# Reading an antibody interface with ZapC, swap by swap

The target is the cell division protein ZapC: MSDWYWFSENRQLMLSMGEEWQCTTAYGQQQIIDLPKSQQLFNLSDMECYLLLAEHLVASGGQFSDAQLTHILINATAATMFHKPVSPKSWFLDEIESFGFHHRLARVVNKFNTGVVLVLTDEHNLATCMLISSKLQLNENKFLRQFDLIKLAKNRLEPLLAETSSQLTA

The starting binder is an antibody Fv: VH: QVQLVQSGAEVKKPGASVKVSCKAFGYTFIFHPIHWVRQAPGQGLEWVGWIIPKSGYARYAQKFQGRVTMTRDTSISTAYMELSRLRSDDTAVYYCARGNSFFFNDPGPYWGQGTMVTVSS VL: DIQMTQSPSSVSASVGDRVTIACQASQSISSSLNWYQQRPGKAPQLLIYKASRLQSGVPSRFSGSGSGTDFTLTINSLQPEDFATYYCQQNNLLPPTFGGGTKLEIK

Predicted starting complex, target first:
Amino acid sequence: MSDWYWFSENRQLMLSMGEEWQCTTAYGQQQIIDLPKSQQLFNLSDMECYLLLAEHLVASGGQFSDAQLTHILINATAATMFHKPVSPKSWFLDEIESFGFHHRLARVVNKFNTGVVLVLTDEHNLATCMLISSKLQLNENKFLRQFDLIKLAKNRLEPLLAETSSQLTA
Amino acid sequence: QVQLVQSGAEVKKPGASVKVSCKAFGYTFIFHPIHWVRQAPGQGLEWVGWIIPKSGYARYAQKFQGRVTMTRDTSISTAYMELSRLRSDDTAVYYCARGNSFFFNDPGPYWGQGTMVTVSS
Amino acid sequence: DIQMTQSPSSVSASVGDRVTIACQASQSISSSLNWYQQRPGKAPQLLIYKASRLQSGVPSRFSGSGSGTDFTLTINSLQPEDFATYYCQQNNLLPPTFGGGTKLEIK
Repeated sequence: MSDWYWFSENRQLMLSMGEEWQCTTAYGQQQIIDLPKSQQLFNLSDMECYLLLAEHLVASGGQFSDAQLTHILINATAATMFHKPVSPKSWFLDEIESFGFHHRLARVVNKFNTGVVLVLTDEHNLATCMLISSKLQLNENKFLRQFDLIKLAKNRLEPLLAETSSQLTA
Repeated sequence: QVQLVQSGAEVKKPGASVKVSCKAFGYTFIFHPIHWVRQAPGQGLEWVGWIIPKSGYARYAQKFQGRVTMTRDTSISTAYMELSRLRSDDTAVYYCARGNSFFFNDPGPYWGQGTMVTVSS
Repeated sequence: DIQMTQSPSSVSASVGDRVTIACQASQSISSSLNWYQQRPGKAPQLLIYKASRLQSGVPSRFSGSGSGTDFTLTINSLQPEDFATYYCQQNNLLPPTFGGGTKLEIK
């Protein structure tokens, strides 16, 4: 973890991964509590979050490319550590009778489409989730982009089986 | 600097087990997967599996499923690969490898020196 | 699993020659490809990662190209120390898989 650090550029949260590797996160000034003013070390708590989520993704049986894993994990860590709280928005998604998640992965469904989410936090009956599929239409005029957060009642989450999780991220 | 140092050569009979160690230096051991790759004499490279040292979660190539166990001891920064029910075609050099940063699919640039395991009757 | 096919299986060349080695993946791996050099009795050494990026310390006479399914390692102006076996390896999906190798021999 020697030279990983968070910084901001053009009001977006960025991660430097050393050796000229860097990633632009999906989150800018509007989504982040406090953008780093200078380089902020990718610390032990960040690394623990990253590794916990990595284990879940690889254990899920899903086929994630190297680039997909790294991109999902960087954004999920950034969201967990920096993202402003989001309001519940369960009404955009159908209730699921046998609800839950598997290795923090779940499918969400409405009349327009389905999406795949990664559960970042697990509260009593609510979960803050990050969209890992490419797009989720919420209604005629609203959609989530990849890595947008949505807070949901857990009865909107359908456990994602390994066979159905393959090919779900693009 | 990153270095992986493996245990010495082993000679085993068919049906036995072997446990190869890989001690890591120069980095934070729990933050990187350790891959195991083998090479039979005169042959190419074959992936055996990997382990996440922090959790101990391991994944194996299907060919080795049921015969290989990968473990670690985080207190001494050491990974282990144990292969059971050895056959003569398990004769190979076994390498451990650590990839670049956090790229879990990549065995990467850092390899141990190899451990020759010979299985003969 | 993604199969990696290398060609040729061996090549004879002289010091100063230009050599190309091909690697083909059974499905797209984007640019997630490594090239390794292995000298007899030694562990593989990484030469090229992400299809075209030189690993630190690798001489500039080595280069990699390609994306998708077809990849090439090129060695310009062969040196005596370049006579070794070369492997491609994909890391786009688990399990990581290797090509069968190309032995580069002195003519």

The site is largely helical. One stretch of ZapC presents the nonpolar Leu44, Met47, Leu51 and Val58 alongside the acidic Glu48 and Glu55, while another carries Asp66, Leu69 and Thr70. Trp4 and Trp21 add aromatic surfaces outside the helices.

Binder residues take the prefix H: for the heavy chain or L: for the light chain, and residues without a prefix belong to ZapC. Numbering runs sequentially along each chain. Every structure and binding outcome here comes from computational prediction, and none is measured. Each step is compared with the parent sequence, meaning the best design up to that point.

## The heavy-chain loops and the helical face

Q: Do H:Phe31Gly and H:Ser55Asn together improve the fit with ZapC?

A: No, predicted binding is far worse. In the parent, H:Phe31 rests against Met1, Leu44, Met47 and Leu51, while H:Ser55 hydrogen-bonds to Glu55. The variant cannot be placed reliably on the target. Stripping a ring from a nonpolar patch is a plausible cost, but the effects of the two swaps cannot be separated.

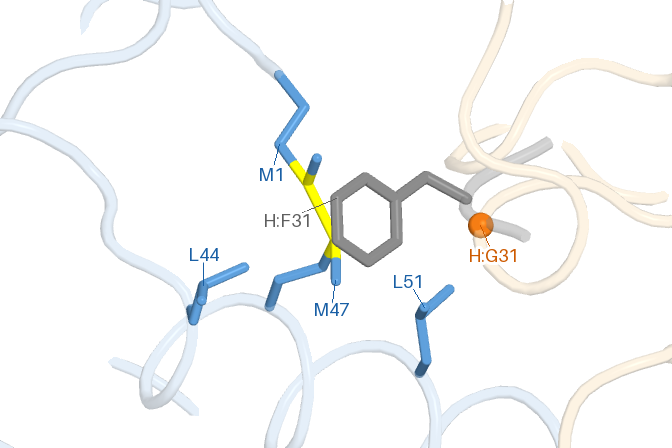
H:Phe31Gly beside Met1, Leu44, Met47 and Leu51, with the old side chain grey, the new one orange and target residues blue. Dashes in these pictures mark polar contacts in a single prediction; a bond that most other predictions lack is treated as absent in the text.

Q: Is a version with H:Phe103Ser and H:Phe104Leu a better binder than the parent sequence?

A: Yes, it is predicted to be better, and both swaps carry forward. H:Phe103 lies against Asp66 and Thr70, whereas the serine hydrogen-bonds to Asp66. H:Leu104 keeps its predecessor's contact with Ala54 but gives up Leu51, and H:Arg59 now reaches Val58. A hydroxyl probably suits an aspartate better than a phenyl ring does, though the credit belongs to the pair.

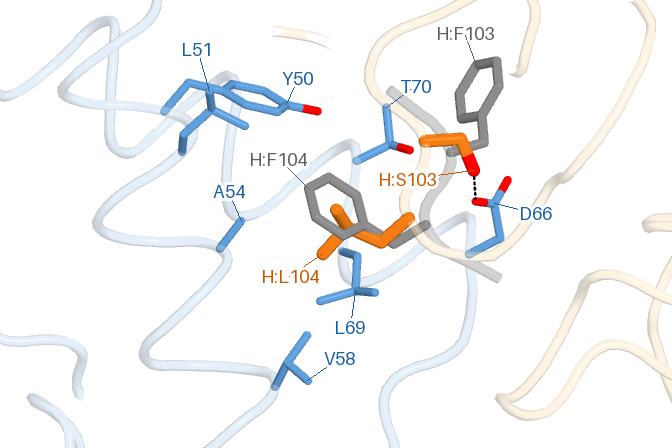
H:Phe103Ser and H:Phe104Leu among target residues including Leu51, Ala54, Asp66 and Thr70.

Q: Does H:Ile52Val compromise binding?

A: Yes, the predicted loss is large. H:Ile52, in CDR-H2, sits against Glu55, and the valine version has no dependable binding geometry. That contact hardly explains why removing one methylene group costs so much.

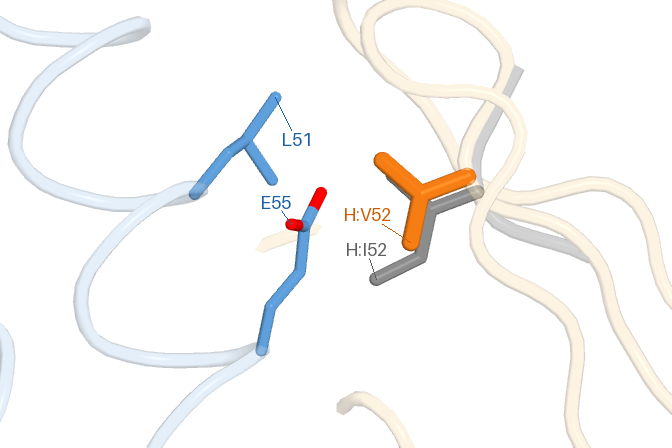
H:Ile52Val next to Leu51 and Glu55.

## CDR-H2 and CDR-L3

Q: Does combining H:Ser55Leu with L:Asn92Ser favour binding or disfavour it?

A: It strongly disfavours modelled binding, leaving no trustworthy complex to inspect. Leucine cannot reproduce the hydrogen bond from the H:Ser55 side chain to Glu55. L:Asn92 touches Ser65 and shares a backbone-to-backbone hydrogen bond with Asp66, which serine could in principle retain. Either swap, or both, could be responsible.

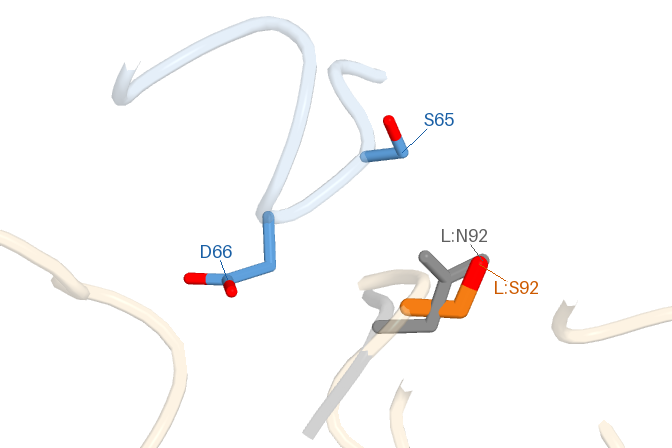
L:Asn92Ser beside Ser65 and Asp66.

Q: Do H:Tyr57Asp and L:Asn92Gly improve complementarity at the interface?

A: No, computed binding worsens sharply, and the binder's placement becomes uncertain. H:Tyr57 normally covers Glu55 and Ala59, so aspartate would bring a negative charge near another one. Glycine at L:92 removes the side chain beside Ser65 and may loosen the backbone that bonds to Asp66. This step isolates neither effect.

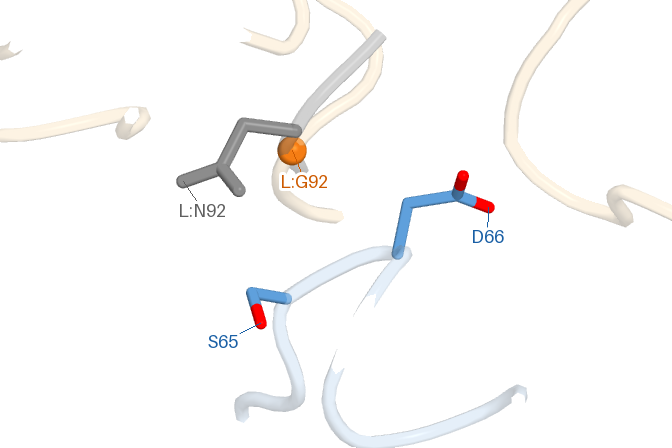
L:Asn92Gly beside Ser65 and Asp66.

Q: Does H:Arg59Met make a better binder than the parent?

A: Yes, it is expected to bind better and becomes the new parent. The arginine touches Val58 and hydrogen-bonds to its backbone, while methionine keeps only the packing. Elsewhere, L:Leu94 gains contact with Val58 and L:Leu93 leaves Gln63. Nonpolar surroundings for Val58 seem to be worth more than the lost hydrogen bond.

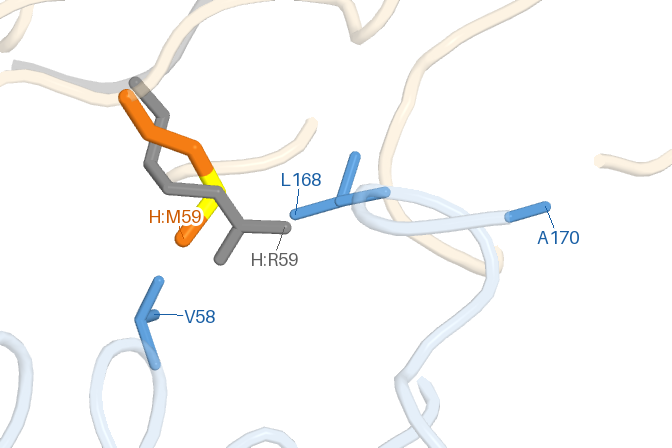
H:Arg59Met with Val58, Leu168 and Ala170.

Q: Does L:Pro95Val compromise binding relative to the parent sequence?

A: Yes, predicted binding is weaker. Neither residue makes a consistent contact with ZapC, so the contacts do not explain the result. Proline restricts the backbone and may help CDR-L3 hold its shape.

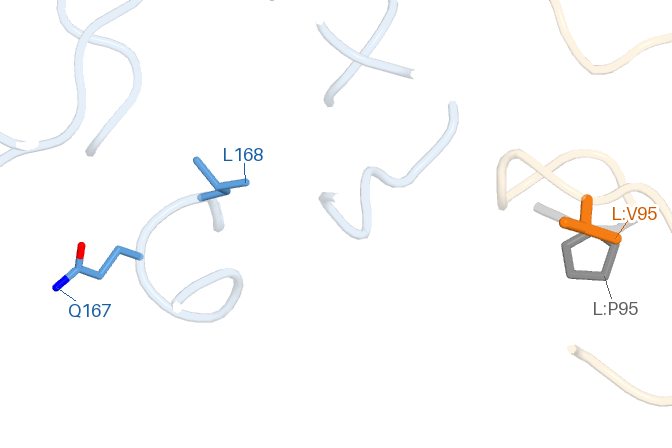
L:Pro95Val with Gln167 and Leu168.

## CDR-H3, from Asp66 to Trp4

Q: Does H:Ser103Gly favour binding or disfavour it?

A: It disfavours binding in the prediction. The serine's hydrogen bond to Asp66 disappears, and glycine makes no lasting contact in its place. This suggests that the hydroxyl is useful in its own right, although added flexibility could also contribute.

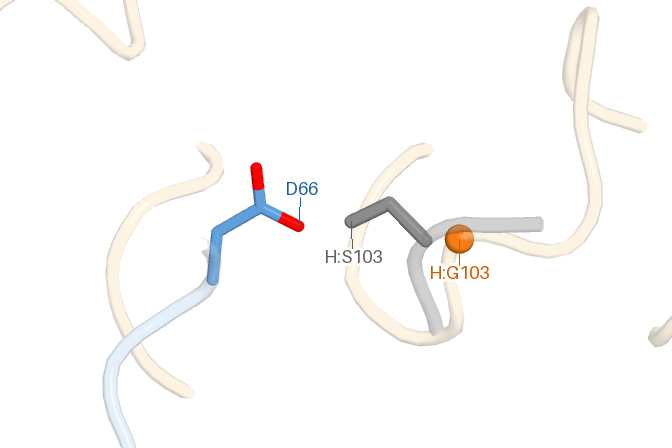
H:Ser103Gly next to Asp66.

Q: Does H:Asn105Phe improve the fit with the target?

A: Yes, modelled binding improves, and the swap is kept. The asparagine only grazes Asp66 and Leu69, whereas phenylalanine settles against both. The larger nonpolar side chain probably fills underused space beside Leu69, outweighing the loss of contact between L:Asn92 and Ser65.

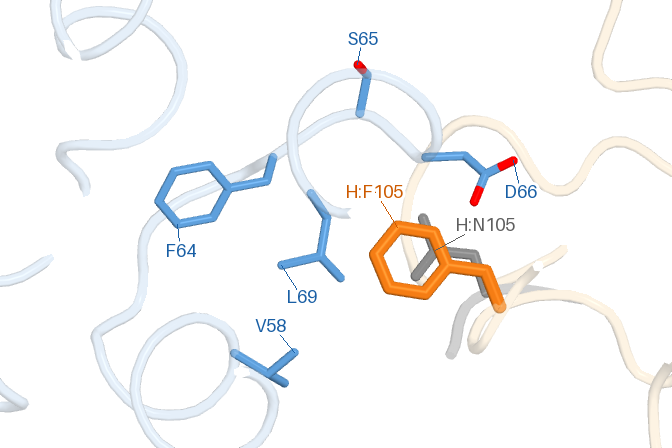
H:Asn105Phe with Val58, Phe64, Ser65, Asp66 and Leu69.

Q: Is the H:Ser101Pro version a better binder than its parent?

A: Yes, it is predicted to be far better, and it takes over as the parent. Serine touches Met1 and Trp4. Proline sits against Trp4 and Met47, and its backbone hydrogen-bonds to Tyr50.

The effects spread across the interface. H:His32 meets Trp4, H:Phe102 reaches Phe42, and H:Leu104 gains a backbone hydrogen bond to Asp66. Meanwhile, L:Tyr49 and L:Arg53 leave Trp21, and L:Lys50 loses its salt bridge with Asp66. Proline may hold CDR-H3 in a shape that seats the heavy chain better, at some expense to light-chain contacts.

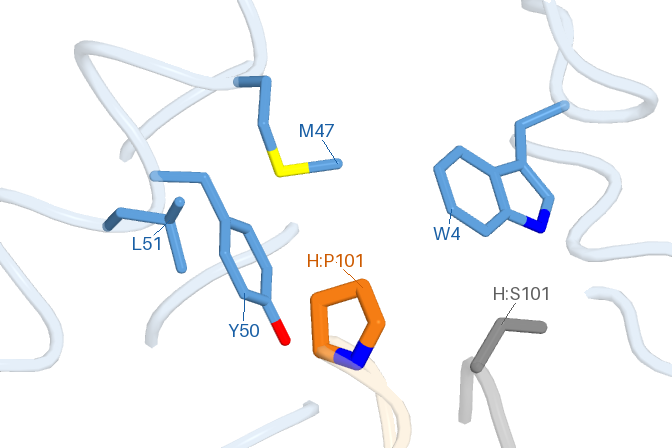
H:Ser101Pro near Trp4, Met47, Tyr50 and Leu51, with the old binder laid onto the new pose.

## Around Met47 and Leu51

Q: Does H:Phe31Tyr compromise binding?

A: No, it roughly matches the parent in predicted binding, and phenylalanine stays. Both rings lie against Leu44 and Met47, so the added hydroxyl appears to be tolerated without contributing much.

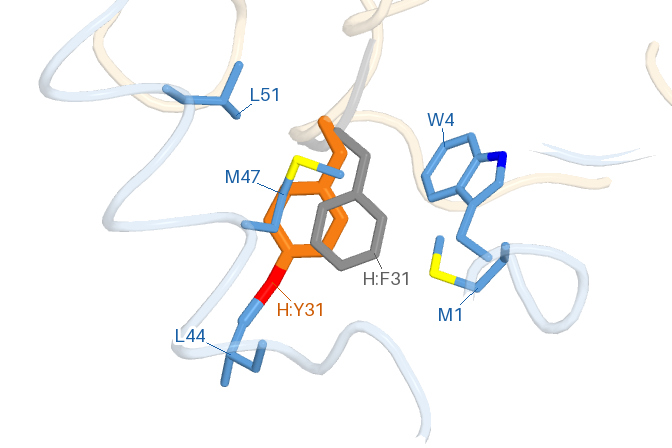
H:Phe31Tyr with Met1, Trp4, Leu44, Met47 and Leu51.

Q: Does pairing H:Ile52Val with H:Pro101Ser favour binding or disfavour it?

A: It heavily disfavours computed binding. H:52 loses its faint contact with Leu51. H:Ser101 touches and hydrogen-bonds to Trp4 but lacks proline's links to Met47 and Tyr50. H:His32 and H:Phe102 both leave Trp4, and the latter also loses Leu15.

In return, H:Phe31 regains Leu51, L:Tyr49 regains Trp21, and the salt bridge from L:Lys50 to Asp66 re-forms, evidently without making up the difference. The earlier single swaps suggest that both changes could be costly.

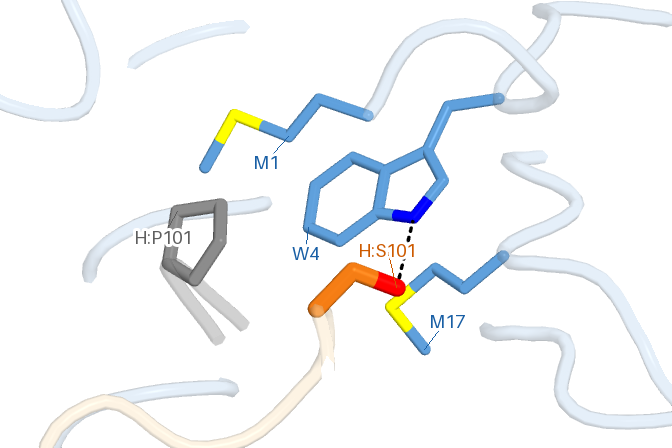
H:Pro101Ser near Met1, Trp4 and Met17, with the old binder laid onto the new pose.

## Along the helix from Glu48 to Val58

Q: Does H:Trp50Tyr improve complementarity with ZapC?

A: No, predicted binding is essentially unchanged, so tryptophan remains. It rests against Val58, which the smaller tyrosine only brushes. Close packing from this position seems to be dispensable.

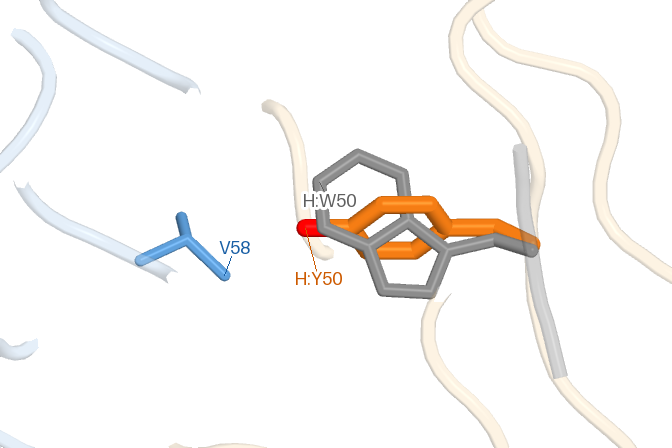
H:Trp50Tyr beside Val58.

Q: Does the H:Ser55Val version bind better than the parent sequence?

A: No, the two are modelled as on par, and serine is retained. Valine trades the hydrogen bond to Glu55 for packing against Leu51 and Glu55. H:Lys54 also picks up Leu51, and H:Tyr57 reaches Val58. The added packing may offset the missing bond.

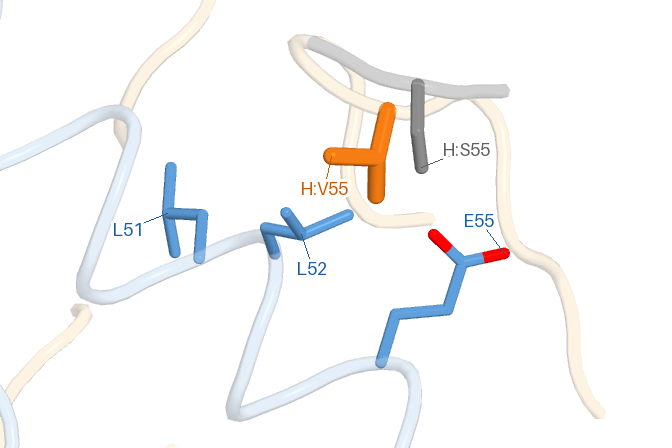
H:Ser55Val with Leu51, Leu52 and Glu55.

Q: Does H:Leu104Tyr compromise binding?

A: Yes, it is expected to bind less well. Tyrosine preserves the backbone hydrogen bond to Asp66 and adds contacts with Ala54 and Leu69. H:Lys54 gains Leu51 and H:Phe105 gains Ser65, but H:Pro101 loses Met47. The bulky ring may nudge CDR-H3 out of position, a reminder that extra contacts need not mean a better fit.

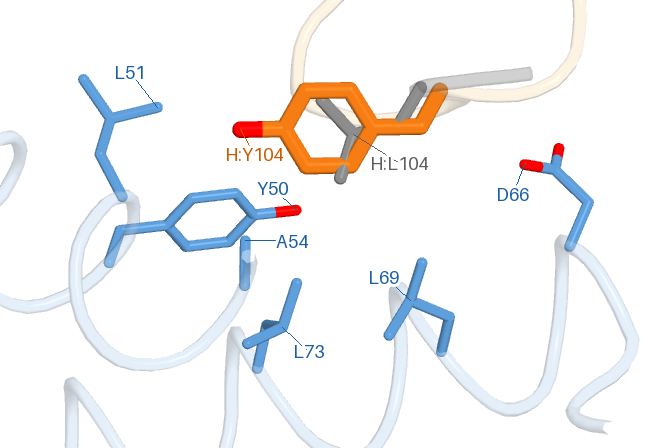
H:Leu104Tyr among Tyr50, Leu51, Ala54, Asp66, Leu69 and Leu73.

Q: Do H:Ile30Glu and H:Met59Ile together favour binding or disfavour it?

A: Neither, it seems from the prediction, and the parent stands. H:Ile30 only skims Leu44 and Leu51, and glutamate skims Leu51 alone. At H:59, isoleucine meets Val58 as methionine does, consistent with that spot accepting different nonpolar side chains.

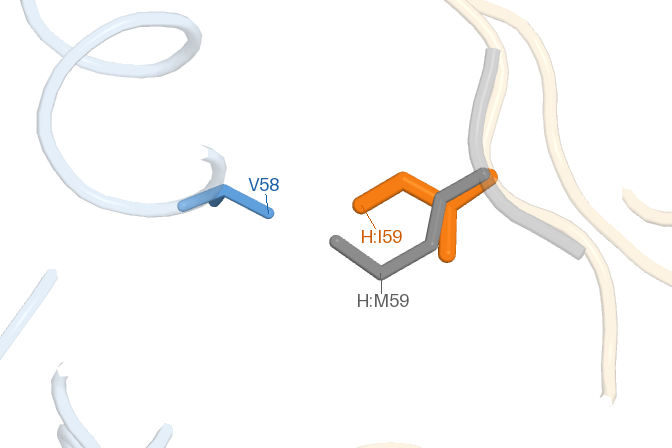
H:Met59Ile beside Val58.

Q: Does H:Lys54Arg improve the match with the target?

A: No, computed binding stays about the same, and lysine is kept. Arginine preserves the salt bridge with Glu48, though not lysine's packing against it, while L:Tyr49 regains Trp21. Either positive side chain appears to serve.

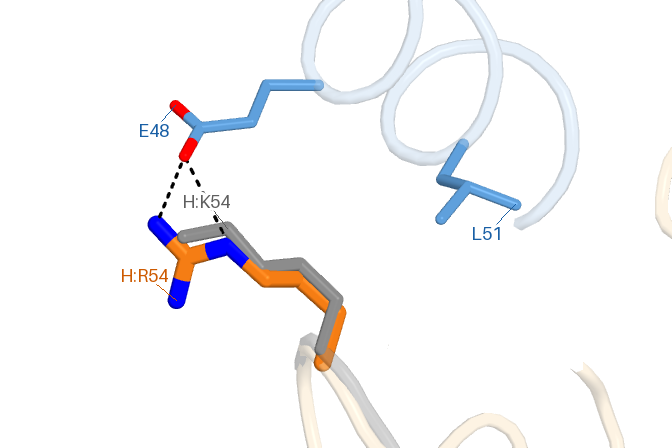
H:Lys54Arg with Glu48 and Leu51.

## The whole interface

The best design of the series carries H:Arg59Met, H:Ser101Pro, H:Phe103Ser, H:Phe104Leu and H:Asn105Phe. It is predicted to bind far better than the starting Fv, and its interface is modelled with confidence.

Its sequence is: VH: QVQLVQSGAEVKKPGASVKVSCKAFGYTFIFHPIHWVRQAPGQGLEWVGWIIPKSGYAMYAQKFQGRVTMTRDTSISTAYMELSRLRSDDTAVYYCARGNPFSLFDPGPYWGQGTMVTVSS VL: DIQMTQSPSSVSASVGDRVTIACQASQSISSSLNWYQQRPGKAPQLLIYKASRLQSGVPSRFSGSGSGTDFTLTINSLQPEDFATYYCQQNNLLPPTFGGGTKLEIK

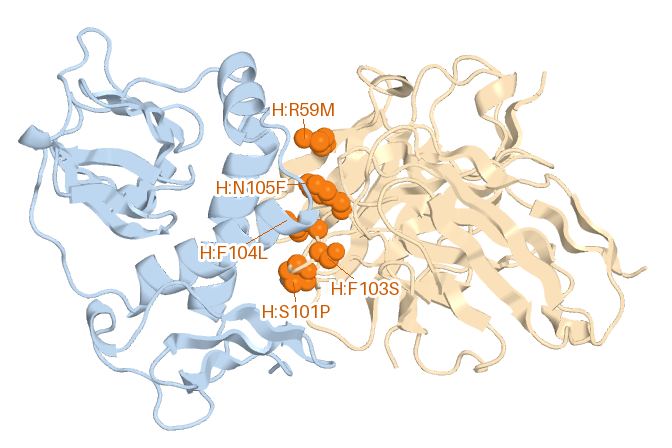
The final complex, with ZapC pale blue, the binder pale orange and side chains that differ from the start shown as orange spheres.

## What ZapC wants from a binder

The predictions favour an interface centred on CDR-H3, with proline at H:101 against Trp4 and Met47, a small hydrogen-bonding side chain at H:103, leucine over tyrosine at H:104, and a large nonpolar ring at H:105 beside Leu69. Asp66 is the polar hub, bonding to H:Ser103 and to the backbones of H:Leu104, H:Phe105 and L:Asn92. H:Phe102 nestles among Trp4, Leu15, Met17, Trp21, Phe42, Tyr50 and Ile74 and looks like an anchor, although no swap tests it.

Along the helix, the favoured designs have an aromatic ring at H:31, isoleucine at H:52, a positive charge at H:54 facing Glu48, tyrosine at H:57 and a nonpolar side chain at H:59 against Val58. The predictions leave room for tyrosine at H:31 or H:50, arginine at H:54 and valine at H:55.

They argue against shortening H:Ile52 to valine, replacing L:Pro95 with valine, returning H:Pro101 to serine or reducing H:Ser103 to glycine. Glycine at H:31, asparagine or leucine at H:55, aspartate at H:57 and serine or glycine at L:92 also call for caution, though each appears only in a pair of swaps, so its own predicted cost remains unknown.